# Editing a minibinder against a Cyclobacteriaceae phosphohistidine phosphatase

Target phosphohistidine phosphatase: MKKIILVRHGKSAWDRPFLADHDRPLAERGLRDLPLMADRLVARMVKPSLFLSSSATRAVQTAEILANHFQYPLEEIQIEKNLYHSHPEIILKYLRMQKDKYDTILVFGHNPGFNDLIEYLGKPIDNLPTSGQCGFKFDTDHWSEISPNNASFWFIDYPKKKTR

Starting minibinder: MTAAERARARIRLHAEYVEENIEAIRRLKAQAGGMSDEERENSEERIEDHSSNARHNIDKFFDALDEYEREAAQ

Folding the sequences together gives this model.
Amino acid sequence: MKKIILVRHGKSAWDRPFLADHDRPLAERGLRDLPLMADRLVARMVKPSLFLSSSATRAVQTAEILANHFQYPLEEIQIEKNLYHSHPEIILKYLRMQKDKYDTILVFGHNPGFNDLIEYLGKPIDNLPTSGQCGFKFDTDHWSEISPNNASFWFIDYPKKKTR
Amino acid sequence: MTAAERARARIRLHAEYVEENIEAIRRLKAQAGGMSDEERENSEERIEDHSSNARHNIDKFFDALDEYEREAAQ
Repeated sequence: MKKIILVRHGKSAWDRPFLADHDRPLAERGLRDLPLMADRLVARMVKPSLFLSSSATRAVQTAEILANHFQYPLEEIQIEKNLYHSHPEIILKYLRMQKDKYDTILVFGHNPGFNDLIEYLGKPIDNLPTSGQCGFKFDTDHWSEISPNNASFWFIDYPKKKTR
Repeated sequence: MTAAERARARIRLHAEYVEENIEAIRRLKAQAGGMSDEERENSEERIEDHSSNARHNIDKFFDALDEYEREAAQ
């Protein structure tokens, strides 16, 4: 059984209009929402074995916040330039290359690519909001074999989702 | 394929992705009537996401163009 959790970066800042899009950092709202969402993910008793992140500043900052909540070493976050605004096929390519010793991978990335990947894996959604989390399980022991045919929806969570 | 041919293919691919993001923005703006506050906020975030992705693909288009020019000069 292989598992992924797609973690969309937190709300990003637009207050520095000449920054390249890649370099826009988290906004105050993102910094406020992400620790709360990290706590909710920890409460699911998830044991992440790899953090795989887009190189965009907002994605790396999101990964670092969650890594601290999971006591995951920041230097072990795998940062990939090609995951910045990547298409579902590229996201799956990077997942399929991972070592089979990893059983649960958190992927930090962007919409619309994440919305498209979630639908491709068989879960119709409108939108995964910023700081949102969407999990899938794959009925295989090998990353190289993950596909829509062995994917099952696990959960979706996001800041404004009502919880009890 | 040669390196120049691969670079030319990437030029076209990134141009197509820019067009797809612009079309998605147009569709989202066309749906604006009758939205709840929650639906409007989601739509605005999606427009921002497509704008961000379009910027990324513009950058990648010019990266591929530079690579093509470099490889085609060999």

Every structure and binding outcome here comes from prediction, and nothing has been measured.

## Candidate 1

How does H50→Q, in the binder's second helix, compare with the starting design?

Result: It ranks worse. H50 rests against target P112, whereas the glutamine version has no reliably predicted binding pose. Glutamine may be a poorer partner for the proline ring, but without a pose that is conjecture.

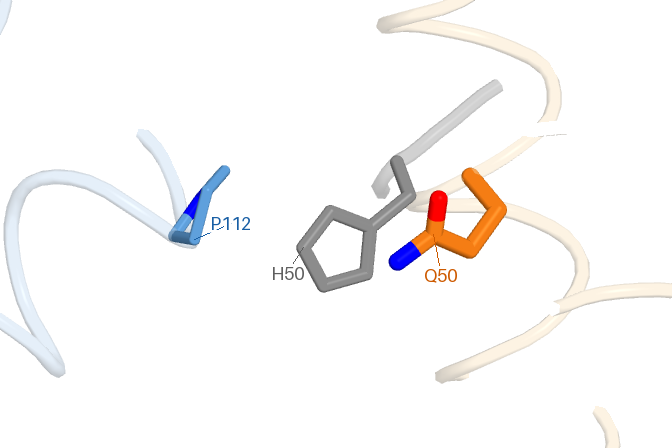
H50→Q beside target P112, with the old side chain gray, the new one orange and the target's residues blue. Each close-up shows one of several predicted models, with close polar atoms joined by dashes; a bond that most other predictions lack is treated as absent in the text.

## Candidate 2

What happens with H50→R at the same position?

Result: This candidate ranks better and becomes the running best. Arginine keeps the contact with target P112, and binder N53 gains a hydrogen bond to target H85. A long, positively charged side chain seems to suit this spot, though the contacts only partly explain the gain.

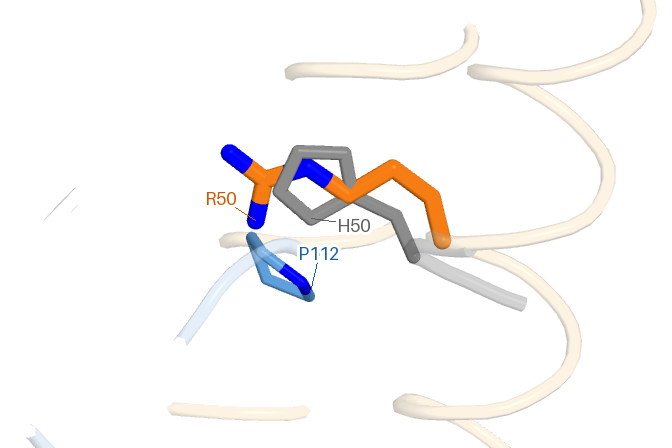
H50→R beside target P112.

## Candidate 3

With R50 in place, how does E45→T in the second helix fare?

Result: It ranks far worse. E45 lies against target T130 and hydrogen-bonds to its side chain and backbone. With the shorter, uncharged threonine, the model cannot place the binder with confidence, suggesting that glutamate's reach or charge helps anchor it.

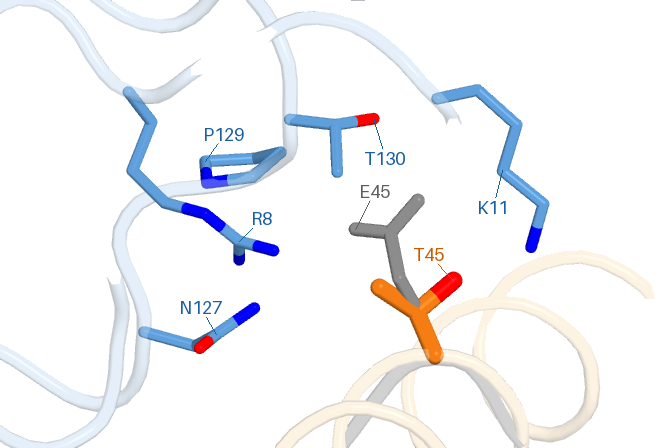
E45→T laid onto the earlier design's pose, near target R8, K11 and T130.

## Candidate 4

What does E41→M do, a turn earlier in that helix?

Result: The design ranks worse. E41 forms salt bridges with target R29 and K160, while methionine only grazes K160. Binder E45 picks up R29 but no longer nestles against target T130, and binder N42 loses its hydrogen bond to target N127. A neutral side chain probably serves this basic patch less well.

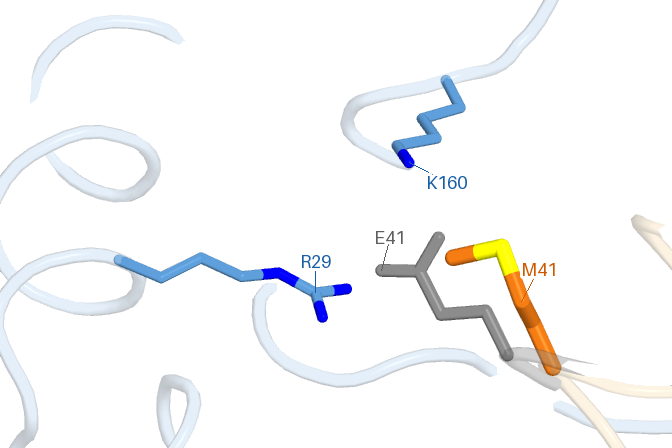
E41→M near target R29 and K160.

## Candidate 5

Where does N53→S, also in the second helix, leave the design?

Result: It ranks better, and S53 joins R50 in the running best. Serine gives up asparagine's hydrogen bonds to target H85 but still fits against H85 and P112. The binder shifts, bringing its L13 against target H87 and I90 and its Y17 against target P88. The smaller side chain may let the first helix settle in, outweighing lost polar contacts, including the one between binder E41 and target K160.

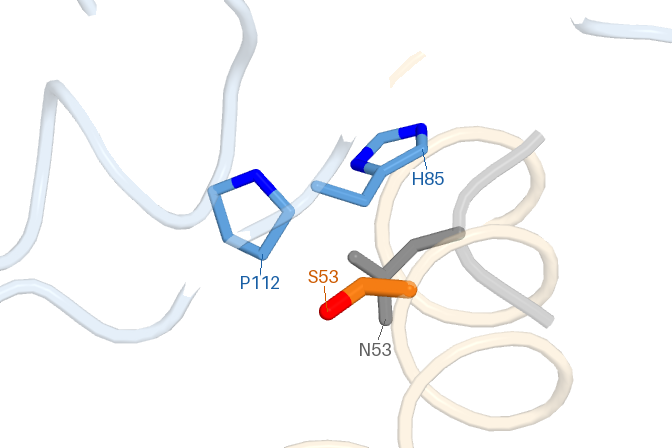
N53→S beside target H85 and P112.

## Candidate 6

How does the new running best respond to R50→E?

Result: The candidate ranks far worse. In the running best, R50 touches target P112 and now also forms a salt bridge with target D116. Glutamate keeps only the proline contact, and its charge probably repels D116. The binder moves, and although salt bridges form elsewhere, its L13 and Y17 lose the contacts they had just gained.

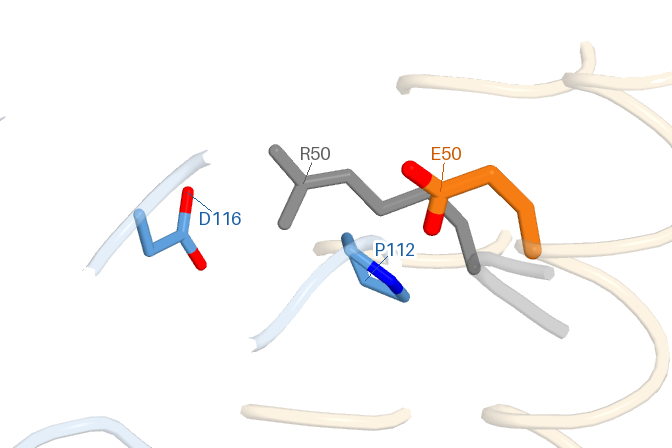
R50→E near target P112 and D116.

## Candidate 7

What follows from L13→H in the binder's first helix?

Result: It ranks worse. Leucine sits against target H87, E89 and I90, but histidine meets only H87. Contact also lapses between binder Y17 and target P88, and between binder S52 and target H85. A nonpolar, branched side chain appears to fit this surface more fully.

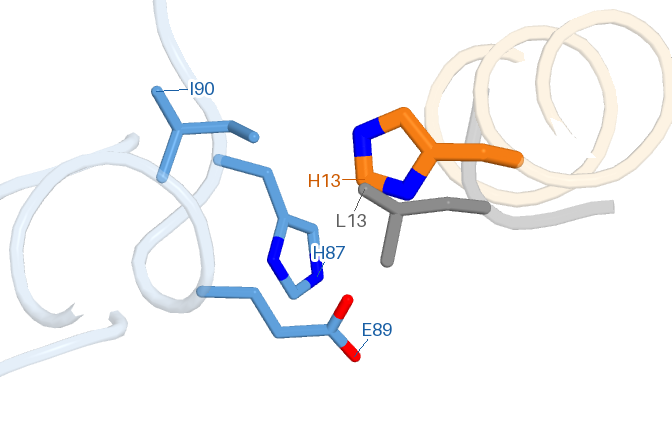
L13→H near target H87, E89 and I90.

## Candidate 8

How does H56→Y, in the second helix, compare?

Result: This one ranks far worse. H56 lies against target Y84 and H85 and hydrogen-bonds to the Y84 backbone. Tyrosine touches both residues but loses that bond. The pose changes, drawing binder L13 away from target H87 and I90 and binder Y17 away from target P88, so the larger ring may be too bulky here.

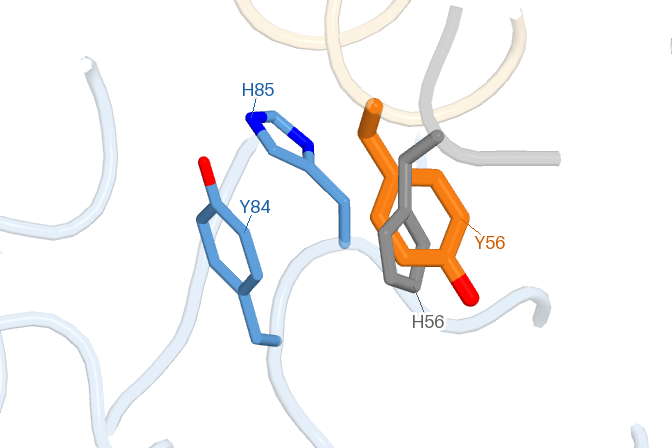
H56→Y beside target Y84 and H85.

## Candidate 9

And how does H56→N compare?

Result: It ranks better, so N56 is carried forward with R50 and S53. Asparagine stays against target Y84 and H85 and now hydrogen-bonds to the backbone of both, which suggests that a compact amide suits this loop better than a ring. Binder K60 gains a hydrogen bond to target N82, and binder E41 a salt bridge to target K11, while binder R50 loses its bridge to target D116.

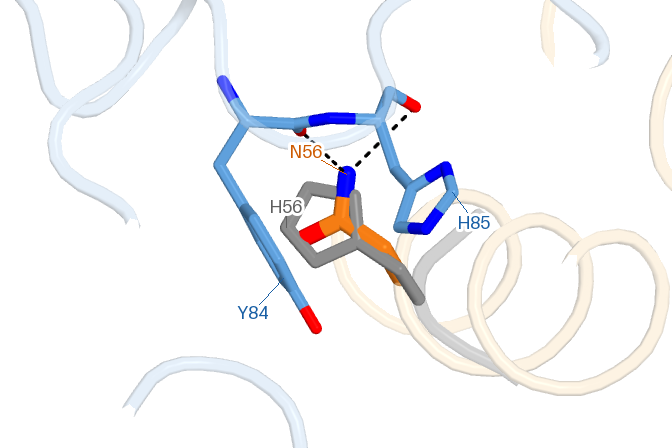
H56→N beside target Y84 and H85.

## Candidate 10

What is the effect of N57→H, one residue along?

Result: The edit ranks far worse. N57 hydrogen-bonds to the backbone of target H85, whereas histidine makes only glancing contact with that residue. Binder L13 also parts from target H87 and E89, and binder Y17 from target P88. The ring probably cannot reproduce the amide's bonding geometry in this space.

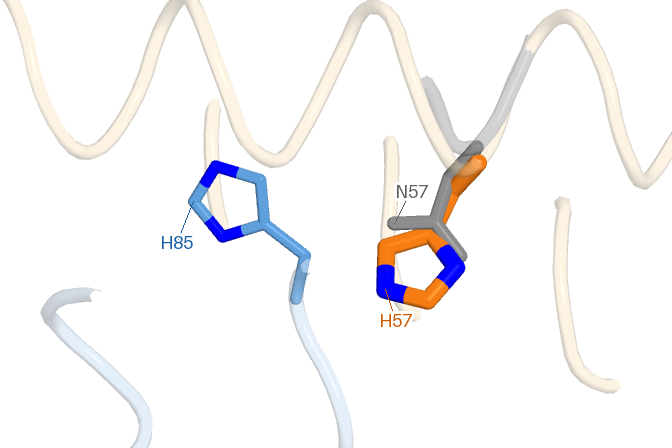
N57→H beside target H85, with the old binder laid onto the new pose.

## Candidate 11

How does E16→R in the first helix turn out?

Result: It ranks worse than the running best. E16 has no lasting contact with the target, and arginine merely brushes target H87. The contacts do not explain the drop.

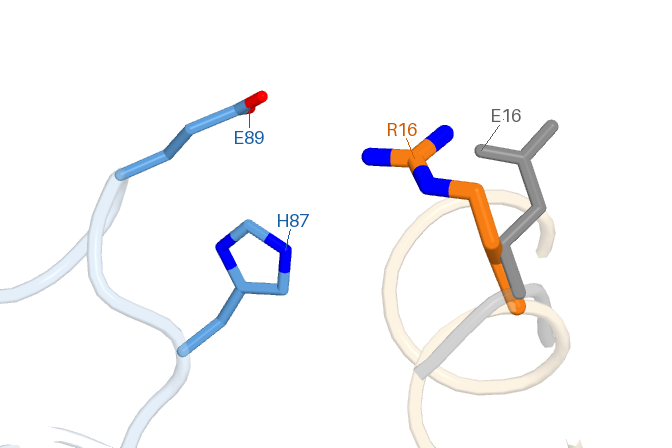
E16→R near target H87 and E89.

## Candidate 12

What happens when the neighbouring residue takes the edit Y17→F?

Result: The design ranks far worse. Both rings rest against target H87 and P88, but only tyrosine hydrogen-bonds to target D116 and the backbone of target G113. Since phenylalanine differs only in lacking the hydroxyl, those bonds are the likely source of tyrosine's advantage.

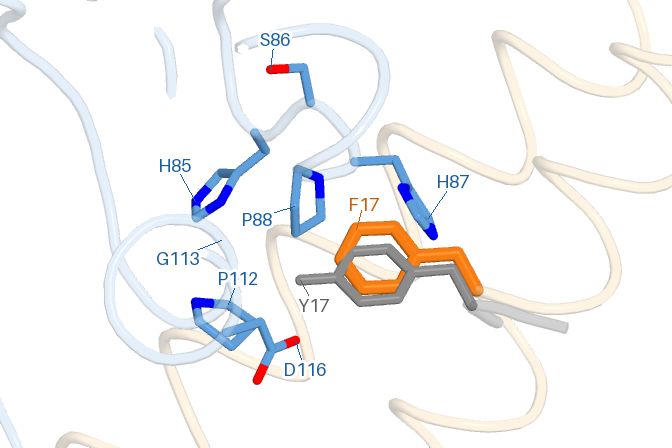
Y17→F near target H87, P88, G113 and D116.

## Candidate 13

Back in the second helix, how does R50→G fare?

Result: It ranks far worse. Arginine lies along target P112 even without its earlier salt bridge, while glycine hardly reaches the proline. Other losses include the hydrogen bond from binder Y17 to target G113. Removing the side chain probably leaves a gap, and glycine may also loosen the helix.

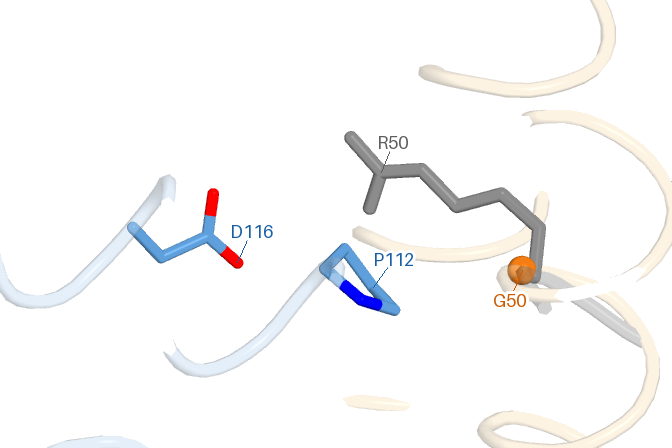
R50→G near target P112 and D116.

## Candidate 14

What does L13→R do in the first helix?

Result: This candidate ranks far worse. Arginine trades leucine's close fit against target H87 and E89 for a salt bridge with E89. The hydrogen bonds from binder Y17 to target G113 and from binder K60 to target N82 disappear. As with histidine at this position, a polar group seems a poor substitute for nonpolar packing, even when it finds an opposite charge.

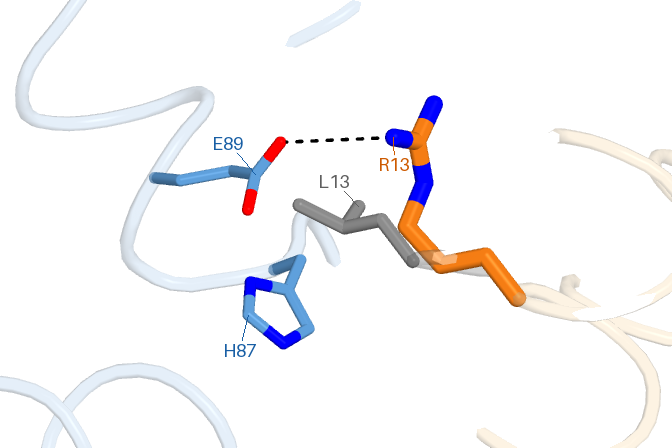
L13→R near target H87 and E89.

## Candidate 15

Where does R46→K, in the second helix, rank?

Result: It ranks worse. Lysine keeps the salt bridge with target D126 and touches target N127, but lacks arginine's hydrogen bond to the D126 backbone. Salt bridges from binder E38 to target K160 and from binder E41 to target K11 also go. Arginine's broad guanidinium group apparently offers something beyond charge.

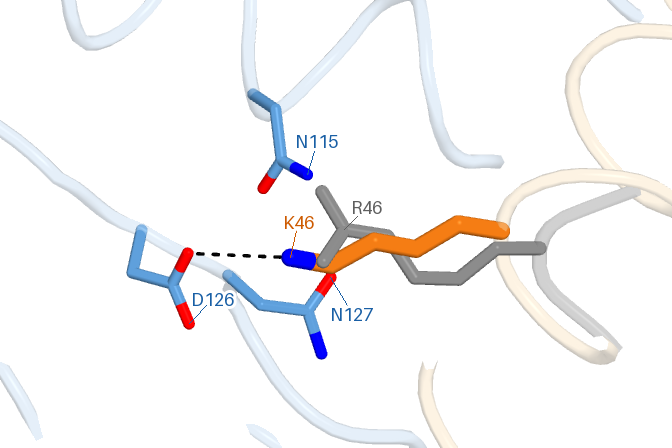
R46→K near target D126 and N127.

## Candidate 16

How does D49→L, in the same helix, compare with the running best?

Result: It ranks far worse. D49 forms a salt bridge with target R8, and the leucine version yields no dependable pose. A nonpolar side chain would leave that positive charge without this partner, a plausible reason for the loss.

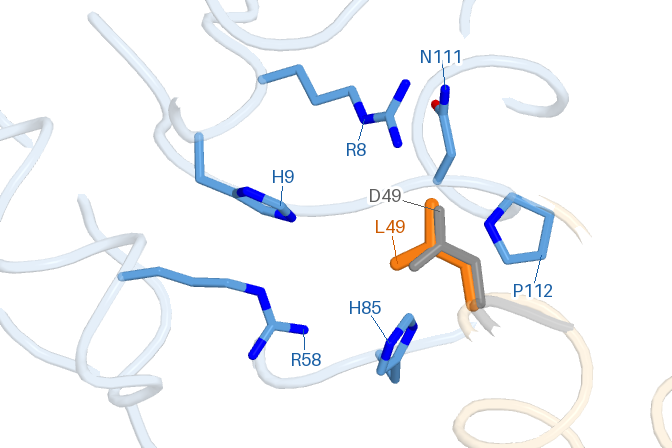
D49→L laid onto the earlier design's pose, near target R8, H85 and N111.

## The overall best design

Candidate 9 is the overall best, combining H50→R, N53→S and H56→N. It ranks far better than the starting design, and its interface is predicted with confidence.

Final sequence: MTAAERARARIRLHAEYVEENIEAIRRLKAQAGGMSDEERENSEERIEDRSSSARNNIDKFFDALDEYEREAAQ

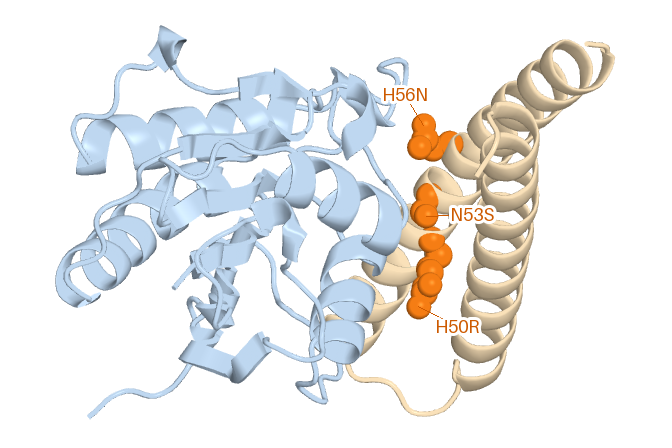
The whole final complex, with the target pale blue, the binder pale orange and the side chains that differ from the start as orange spheres.

## What this target wants from a binder

The predictions favor an acidic stretch on the binder's second helix, facing the target's basic residues. Binder D49 pairs with target R8, binder E45 with target R8 and K11, and binder E41 with target K11. The neutral replacements tried at these positions all rank lower. Nearby, binder position 46 does better with arginine than lysine, probably because it engages both the charge and the backbone of target D126.

Further along that helix, the predictions favor small polar side chains against the target's Y84 and H85 loop: serine at binder position 53 and asparagines at 56 and 57, where the amides bond to the target backbone. Rings at 56 and 57 are best avoided. At binder position 50, beside target P112 and the acidic D116, arginine is preferred to histidine, glutamine, glutamate or glycine.

On the first helix, the predictions favor leucine at binder position 13, against target H87 and E89, over histidine or arginine. Position 17 calls for tyrosine, whose ring meets target H87 and P88 while its hydroxyl reaches target G113 and D116. Across the interface, the designs predicted to bind best keep this first helix seated, and salt bridges gained elsewhere do not appear to make up for dislodging it.